The binder covered a mostly helical surface of an HD/PDEase domain-containing protein from Candidatus Colwellbacteria, where exposed aromatic and aliphatic side chains lay among charged ones. All structures and outcomes here came from a prediction model, and real binding may differ.

Target sequence: MEIEIKNIIPLAQAFALKAFEECYTITVTNLKRPQIIHMQKVADLVWISGGTDEEIAAAWLHDTIEDTPITLNEIVKDFGETIGKIVKGTTDPKEFKTMPLAKRKTQQVERLSKEDTSVKKIKIADQISNMRQLAYDPTNEMTLKECEEYIESAKLVADACRGVSPLLDKLFLESYQRGVNRYKSTK

Starting minibinder, 63 residues: MRELTKEELRDLGKYIVQMEKNYDYNFDTALDNALFAYTGEPLEEVLSEEDYEIILEAYEESK

Computed backbone of the complex, before any changes:
Amino acid sequence: MEIEIKNIIPLAQAFALKAFEECYTITVTNLKRPQIIHMQKVADLVWISGGTDEEIAAAWLHDTIEDTPITLNEIVKDFGETIGKIVKGTTDPKEFKTMPLAKRKTQQVERLSKEDTSVKKIKIADQISNMRQLAYDPTNEMTLKECEEYIESAKLVADACRGVSPLLDKLFLESYQRGVNRYKSTK
Amino acid sequence: MRELTKEELRDLGKYIVQMEKNYDYNFDTALDNALFAYTGEPLEEVLSEEDYEIILEAYEESK
């Protein structure tokens, strides 16, 4: 007896590979880091937390609207309304970018605190992946001060999303401590 | 999070089965990805033989 499994995850992976094919950063140790590596790590975190196929697929796609020319309509067309809604929820409104940093953080925290559990899972996983990278070998595009500010910003975002996965909450706290420890001696 | 519980090791076995069903990943790649997700550290020679056997047992039970 064969069980058919809906195979939207590899489709989302392939879509993301194409969308991010020219997206990368250079690290402070001068390594080229393709953005798709971050997408994979977020998807893996969502998967080990017991995420649904739609949540895992959305994790692969979560930065496409923010960082590439891909539109929400394209996501909905290829992946349906459920995945589209999740990807939209992980994307901050464009007007946030014109706000002073403090106001933007307040608005982001308030918005995320009201989001669905699927969005919160992906946002916590996003903070874990970014924090791990920042503690290990951050992008050369951030100053020391910006790294320190990111660590505290990530905590606020994770707190707004807390409670949807005990595993992700635990992994975030661990990654946060690594980040704090990395930058502790610089003071 | 350097040491995984028995429950986490069993979940890894299930995860590897799921990755084989959904991706073009082999066992070793799926194991590396899952271990990194749990630990935040690249796979090294960190797994004891006992831990590896727990993963394999759960993997075979889940296939």

The binder's first helix lay against target W47 and I48, and its second against target K41, D44, I48, R132 and L167. Its N-terminus reached target K170, L171 and E174. Each step made two swaps in the binder and was compared with the parent sequence, the best design up to that point.

## Step 1: N33Q/Y38W

N33Q/Y38W was strongly disfavored by the calculation and was dropped. In the second helix, binder N33 had only grazed target Q40 and D44, while Y38 had rested on target I48 and L167. The variant could not be placed reliably. Tryptophan may have been too bulky there, but the swaps were not separated.

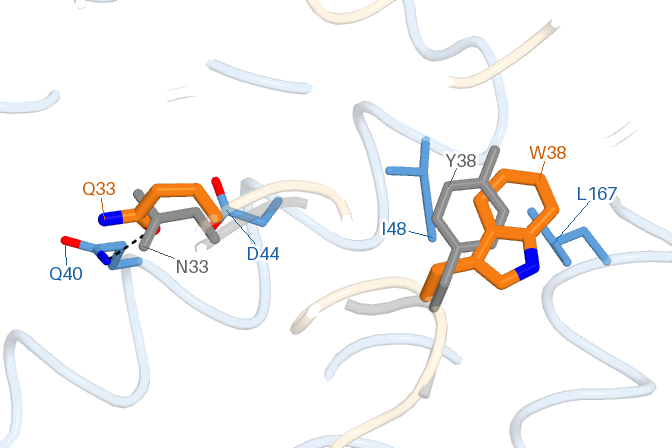
Y38W and N33Q near target Q40, D44, I48 and L167, with old side chains gray, new ones orange and target residues blue. In every panel, a dashed line is a polar contact in that particular model; the text counts only contacts that most of the models share.

## Step 2: R2Y/Y15D

R2Y/Y15D scored far above the start and became the parent sequence. Near the N-terminus, binder R2 had made no lasting contact, whereas Y2 hydrogen-bonded to target K170 and lay against K170, L171 and E174. In the first helix, D15 gave up the tyrosine's hydrogen bond to target D44 and most of its packing on W47 and I48. Elsewhere, binder E8 formed a salt bridge with target K170, and binder N22 and N33 hydrogen-bonded to target N7 and Q40, respectively. The new ring offered a plausible explanation, although either swap could have contributed.

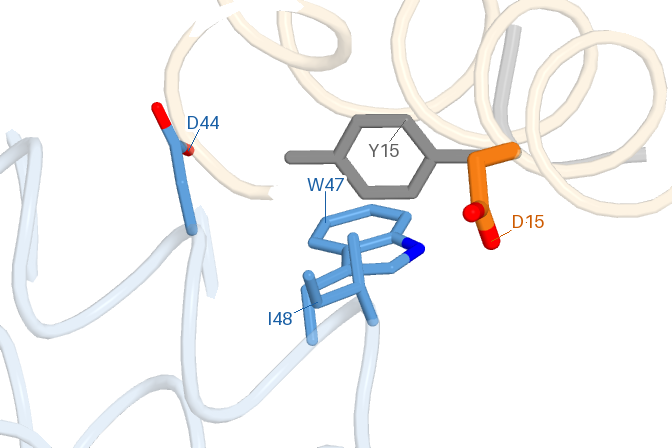
Y15D beside target D44, W47 and I48.

## Step 3: Y2D/E41N

Y2D/E41N was predicted to be tolerated, with no real change, and was not kept. Binder D2 lost the ring's contacts and sat near the like charge of target E174. N41, in the loop after the second helix, lost the salt bridge to target R178, and binder N22 no longer bonded to target N7. These losses did not explain the level outcome.

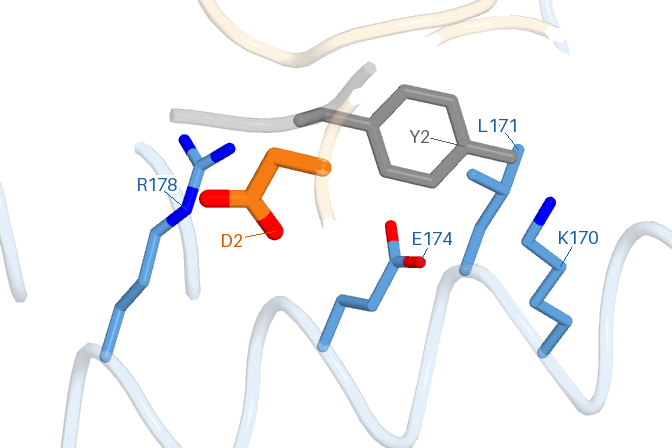
Y2D with target K170, L171, E174 and R178.

## Step 4: Y38L/P42F

Y38L/P42F underperformed the parent sequence in silico. Binder L38 still met target I48 but no longer reached L167, and the bond from binder N33 to target Q40 disappeared. Loop position 42 made no stable contact as either residue. Leucine was perhaps too short to span the hydrophobic patch, though removing the proline could also have altered the loop.

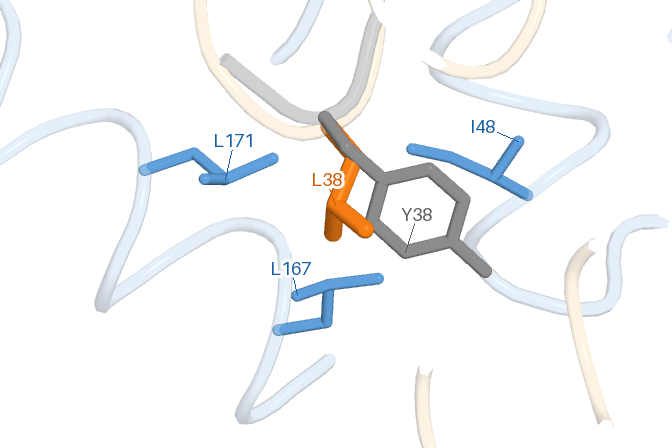
Y38L near target I48, L167 and L171.

## Step 5: N33K/F36Y

N33K/F36Y scored level with the parent sequence, which was retained. Binder K33 preserved the hydrogen bond to target Q40 and added packing against it. Y36 kept the phenylalanine's contact with target K41 and backbone bond to R132, and also leaned on R132. The extra contacts brought no predicted benefit.

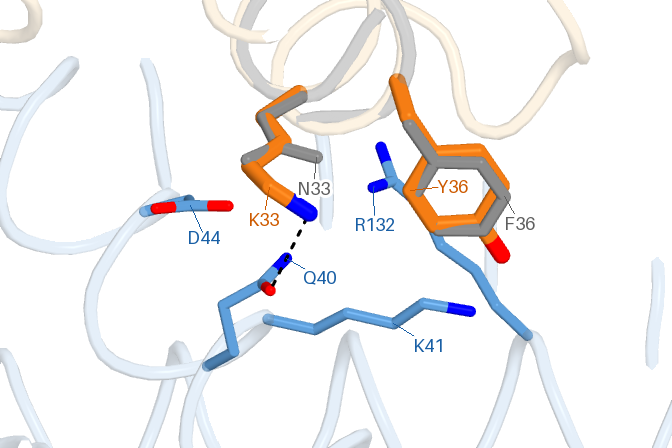
F36Y and N33K with target Q40, K41, D44 and R132.

## Step 6: Q18R/Y25W

With Q18R/Y25W, the design was much less likely to bind, by the model. Binder R18 stayed on target W47, like the glutamine, and added a salt bridge to D53 and a hydrogen bond to the G51 backbone. In the loop between the helices, Y25 had brushed target Q13 and Q40, while W25 only brushed D44. The contacts did not account for so large a loss, and both swaps were discarded.

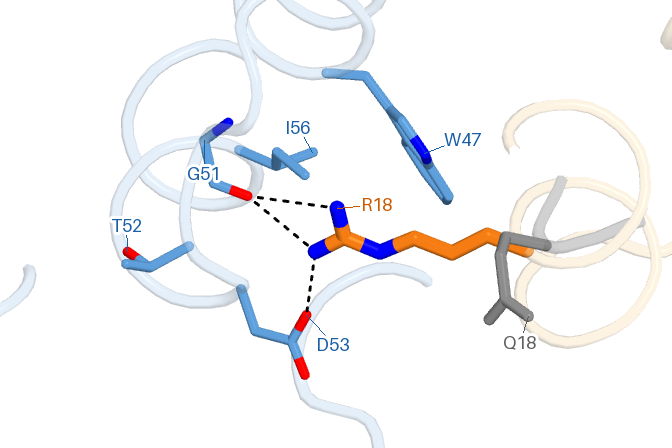
Q18R beside target W47, G51, T52, D53 and I56.

## Step 7: Y25D/E41R

Y25D/E41R was predicted to be severely damaging, and no dependable binding arrangement emerged. Arginine replaced the binder glutamate that had paired with target R178, so charge repulsion was a possible cause. However, both variants lacking binder Y25 fared badly, and that ring may have supported the binder's own fold despite its faint target contacts.

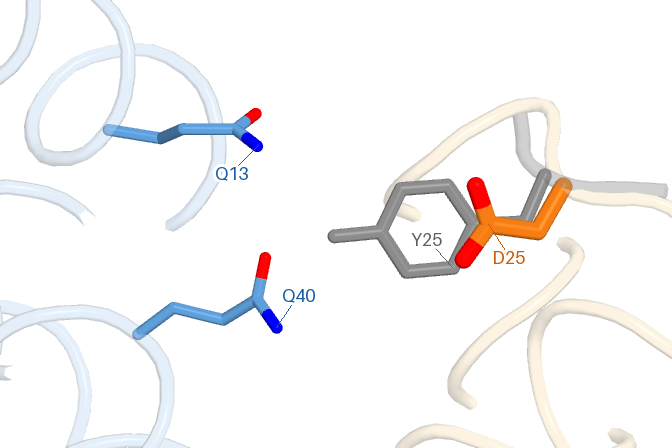
Y25D near target Q13 and Q40, with the variant laid onto the earlier design's pose.

## Step 8: Y2H/G40S

The calculation heavily disfavored Y2H/G40S and left its placement uncertain. Binder Y2 had covered target K170, L171 and E174, and the backbone of G40, just past the second helix, had bonded to target R178. Since aspartate had been tolerated at position 2, suspicion fell more on the loss of glycine, which permits backbone turns that strain other residues.

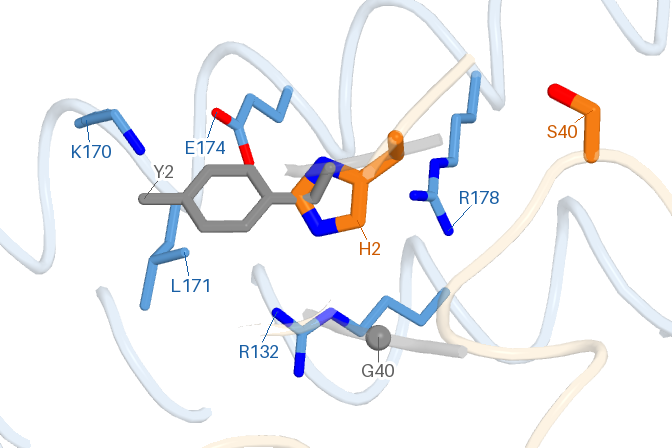
Y2H and G40S with target R132, K170, L171, E174 and R178.

## Step 9: N22Y/A34L

N22Y/A34L outperformed the parent sequence in silico and replaced it. At the end of the first helix, binder N22 had bonded to target N7 and touched W47. Y22 traded that bond for packing on both I9 and W47, a nonpolar surface suited to a ring. In the second helix, L34 lightly touched target I48, which alanine had not reached. Binder D15 gained a hydrogen bond to target W47, while binder E8 lost its salt bridge to target K170. Broader hydrophobic coverage probably helped, but neither swap was tested alone.

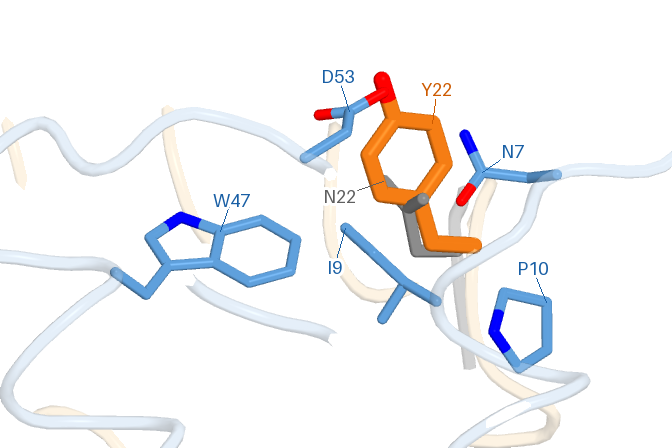
N22Y among target N7, I9, P10, W47 and D53.

## Step 10: Y2R/M19K

Y2R/M19K scored far below the parent sequence. Binder R2 formed a salt bridge with target E174, but left L171 and approached the positive K170. In the first helix, K19 stayed on target W47, as methionine had, and paired with D44. Binder D15 and N33 lost their bonds to target W47 and Q40, and binder Y38 came off target L167. The new ion pairs apparently failed to offset these losses.

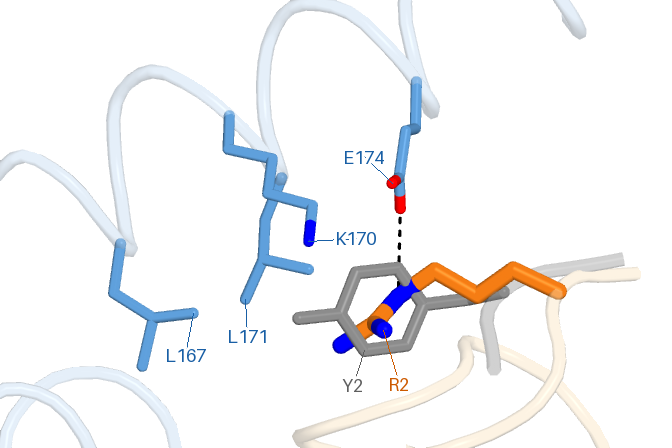
Y2R with target L167, K170, L171 and E174.

## Step 11: Y38R/G40F

Y38R/G40F made binding far less likely, by the model. Binder R38 held target I48 but not L167. F40 lay against target R132, Y136 and R178, but lacked the glycine's backbone bond to R178. Binder Y2 also slipped off target K170 and L171, and binder N33 lost its bond to target Q40. A charge on the hydrophobic patch, a bulky residue in the turn, or both may have disturbed the fit.

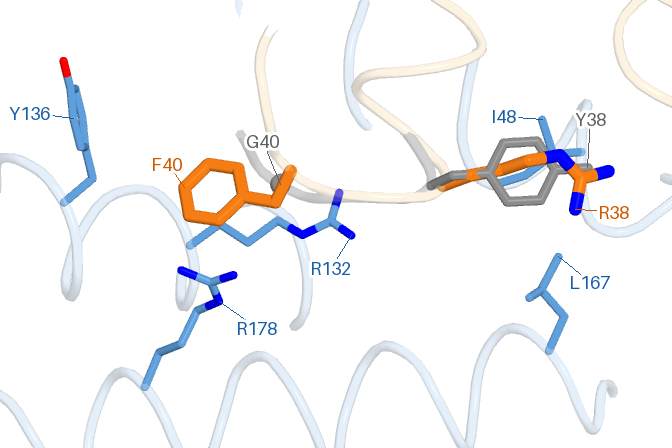
Y38R and G40F near target I48, R132, Y136, L167 and R178.

## Step 12: L34T/F36Y

L34T/F36Y was disfavored by the calculation. Binder T34 lost the leucine's light contact with target I48, while Y36 again added packing on target R132. Binder E8 regained target K170, but binder D15 lost its bond to target W47 and binder Y38 left target L167. F36Y had been tolerated in step 5, making threonine, which is more polar and less suited to helices, the likelier cause.

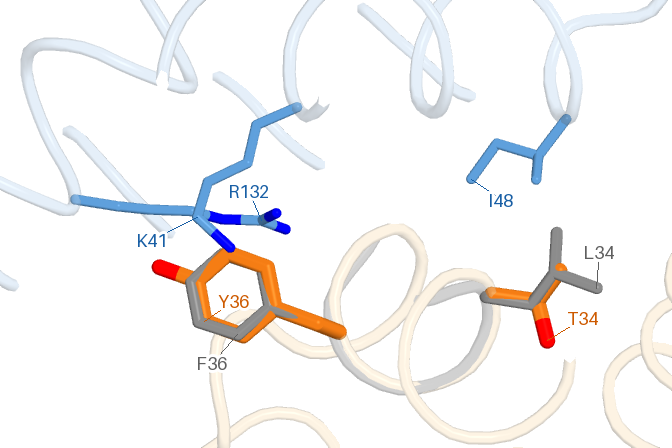
F36Y and L34T beside target K41, I48 and R132.

## Step 13: A37N/Y38W

A37N/Y38W underperformed by a wide margin in silico, with no trustworthy placement. Binder A37 had fitted against target D44 and I48 while its backbone bonded to R132, and asparagine may have crowded that space. Tryptophan in place of binder Y38, which had spanned target I48 and L167, had also accompanied the loss in step 1 and could have been sufficient.

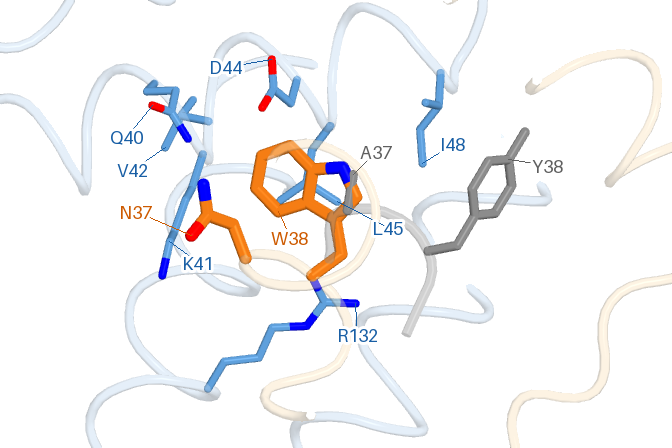
Y38W and A37N, laid onto the earlier design's pose, with target Q40, K41, V42, D44, L45, I48 and R132.

## Step 14: N33Q/Y38E

For N33Q/Y38E, the predicted damage was large. The binder shifted, Q33 lost the asparagine's bond to target Q40, and E38 held neither target I48 nor L167. Binder Y2 left target K170 and L171, and the bond from binder D15 to target W47 broke. A carboxylate probably suited the nonpolar patch poorly, although N33Q had now appeared in two poor variants and could not be cleared.

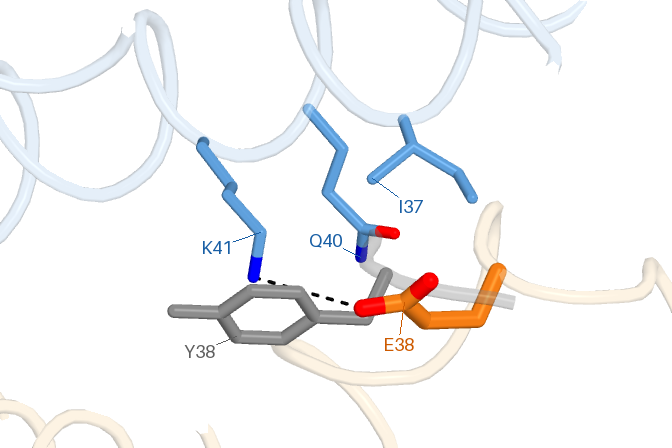
Y38E with target I37, Q40 and K41, the old binder laid onto the new pose.

## Step 15: L4P/M19Q

L4P/M19Q was predicted to be advantageous and became the parent sequence. Binder Q19 kept the methionine's packing on target W47 and added a hydrogen bond to D44, an uncharged way to serve both neighbors. Position 4 made no persistent contact before or after, but proline may have stiffened the N-terminal loop: the binder M1 backbone now bonded to target E174, and binder Y2 reached target L167. Binder N33 lost its bond to target Q40. The credit could not be divided between the swaps.

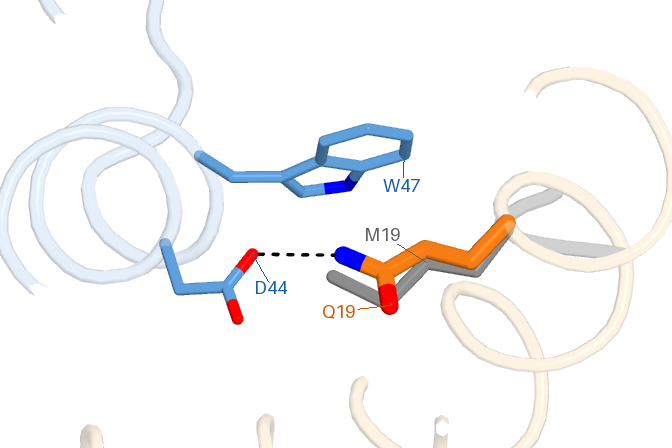
M19Q beside target D44 and W47.

## Step 16: D24G/F36Y

D24G/F36Y scored about the same as the parent sequence and was set aside. Binder loop position 24 stayed clear of the target as either residue, and Y36 once more added packing on target R132. Binder Y25 gained a bond to target Q13, while the binder Y38 backbone lost one to target R132.

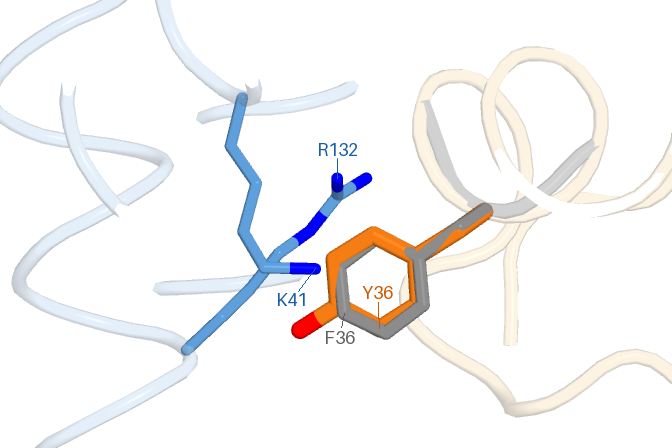
F36Y with target K41 and R132.

## Step 17: F36Y/E41D

The calculation neither favored nor disfavored F36Y/E41D, so the parent sequence stood. Binder Y36 kept the phenylalanine's contacts and leaned on target R132, and the shorter D41 preserved the salt bridge to target R178. Both swaps were conservative, consistent with the flat result.

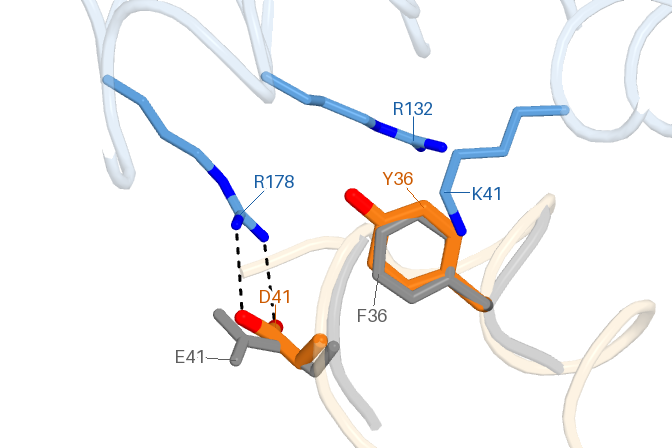
F36Y and E41D near target K41, R132 and R178.

## The resulting design and the target's preferences

The best design came from step 15 and carried R2Y/L4P/Y15D/M19Q/N22Y/A34L. It scored far above the start, and its interface was predicted with confidence.

Final sequence: MYEPTKEELRDLGKDIVQQEKYYDYNFDTALDNLLFAYTGEPLEEVLSEEDYEIILEAYEESK

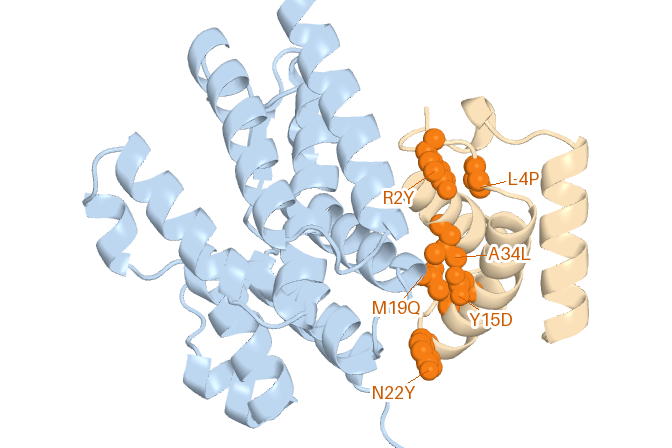
The whole final complex, with the target pale blue, the binder pale orange and side chains that differ from the start as orange spheres.

The predictions favored surrounding target W47 with binder D15, Q18, Q19, Y22 and Y23. The rings at 22 and 23 extended onto target I9, with the untested Y23 also hydrogen-bonding to W60, while neutral Q19 bonded to target D44. At the N-terminus, the favored combination placed binder Y2 on target L167, K170 and L171, with proline at position 4.

In the second helix, the predictions favored leucine at binder position 34, phenylalanine or tyrosine at 36, a small alanine at 37 and tyrosine at 38, spanning target I48 and L167. Backbone bonds from binder positions 36 to 40 engaged target R132 and R178, and glycine suited position 40. Position 41 accepted either acid or asparagine, so its salt bridge appeared dispensable.

Every variant that replaced binder Y25, A37, Y38 or G40 was disfavored, as were those introducing a positive charge at 2, 18, 19 or 41, although the paired swaps left individual blame uncertain. Overall, the predictions favored nonpolar coverage edged with hydrogen bonds, and added salt bridges did not guarantee a better design.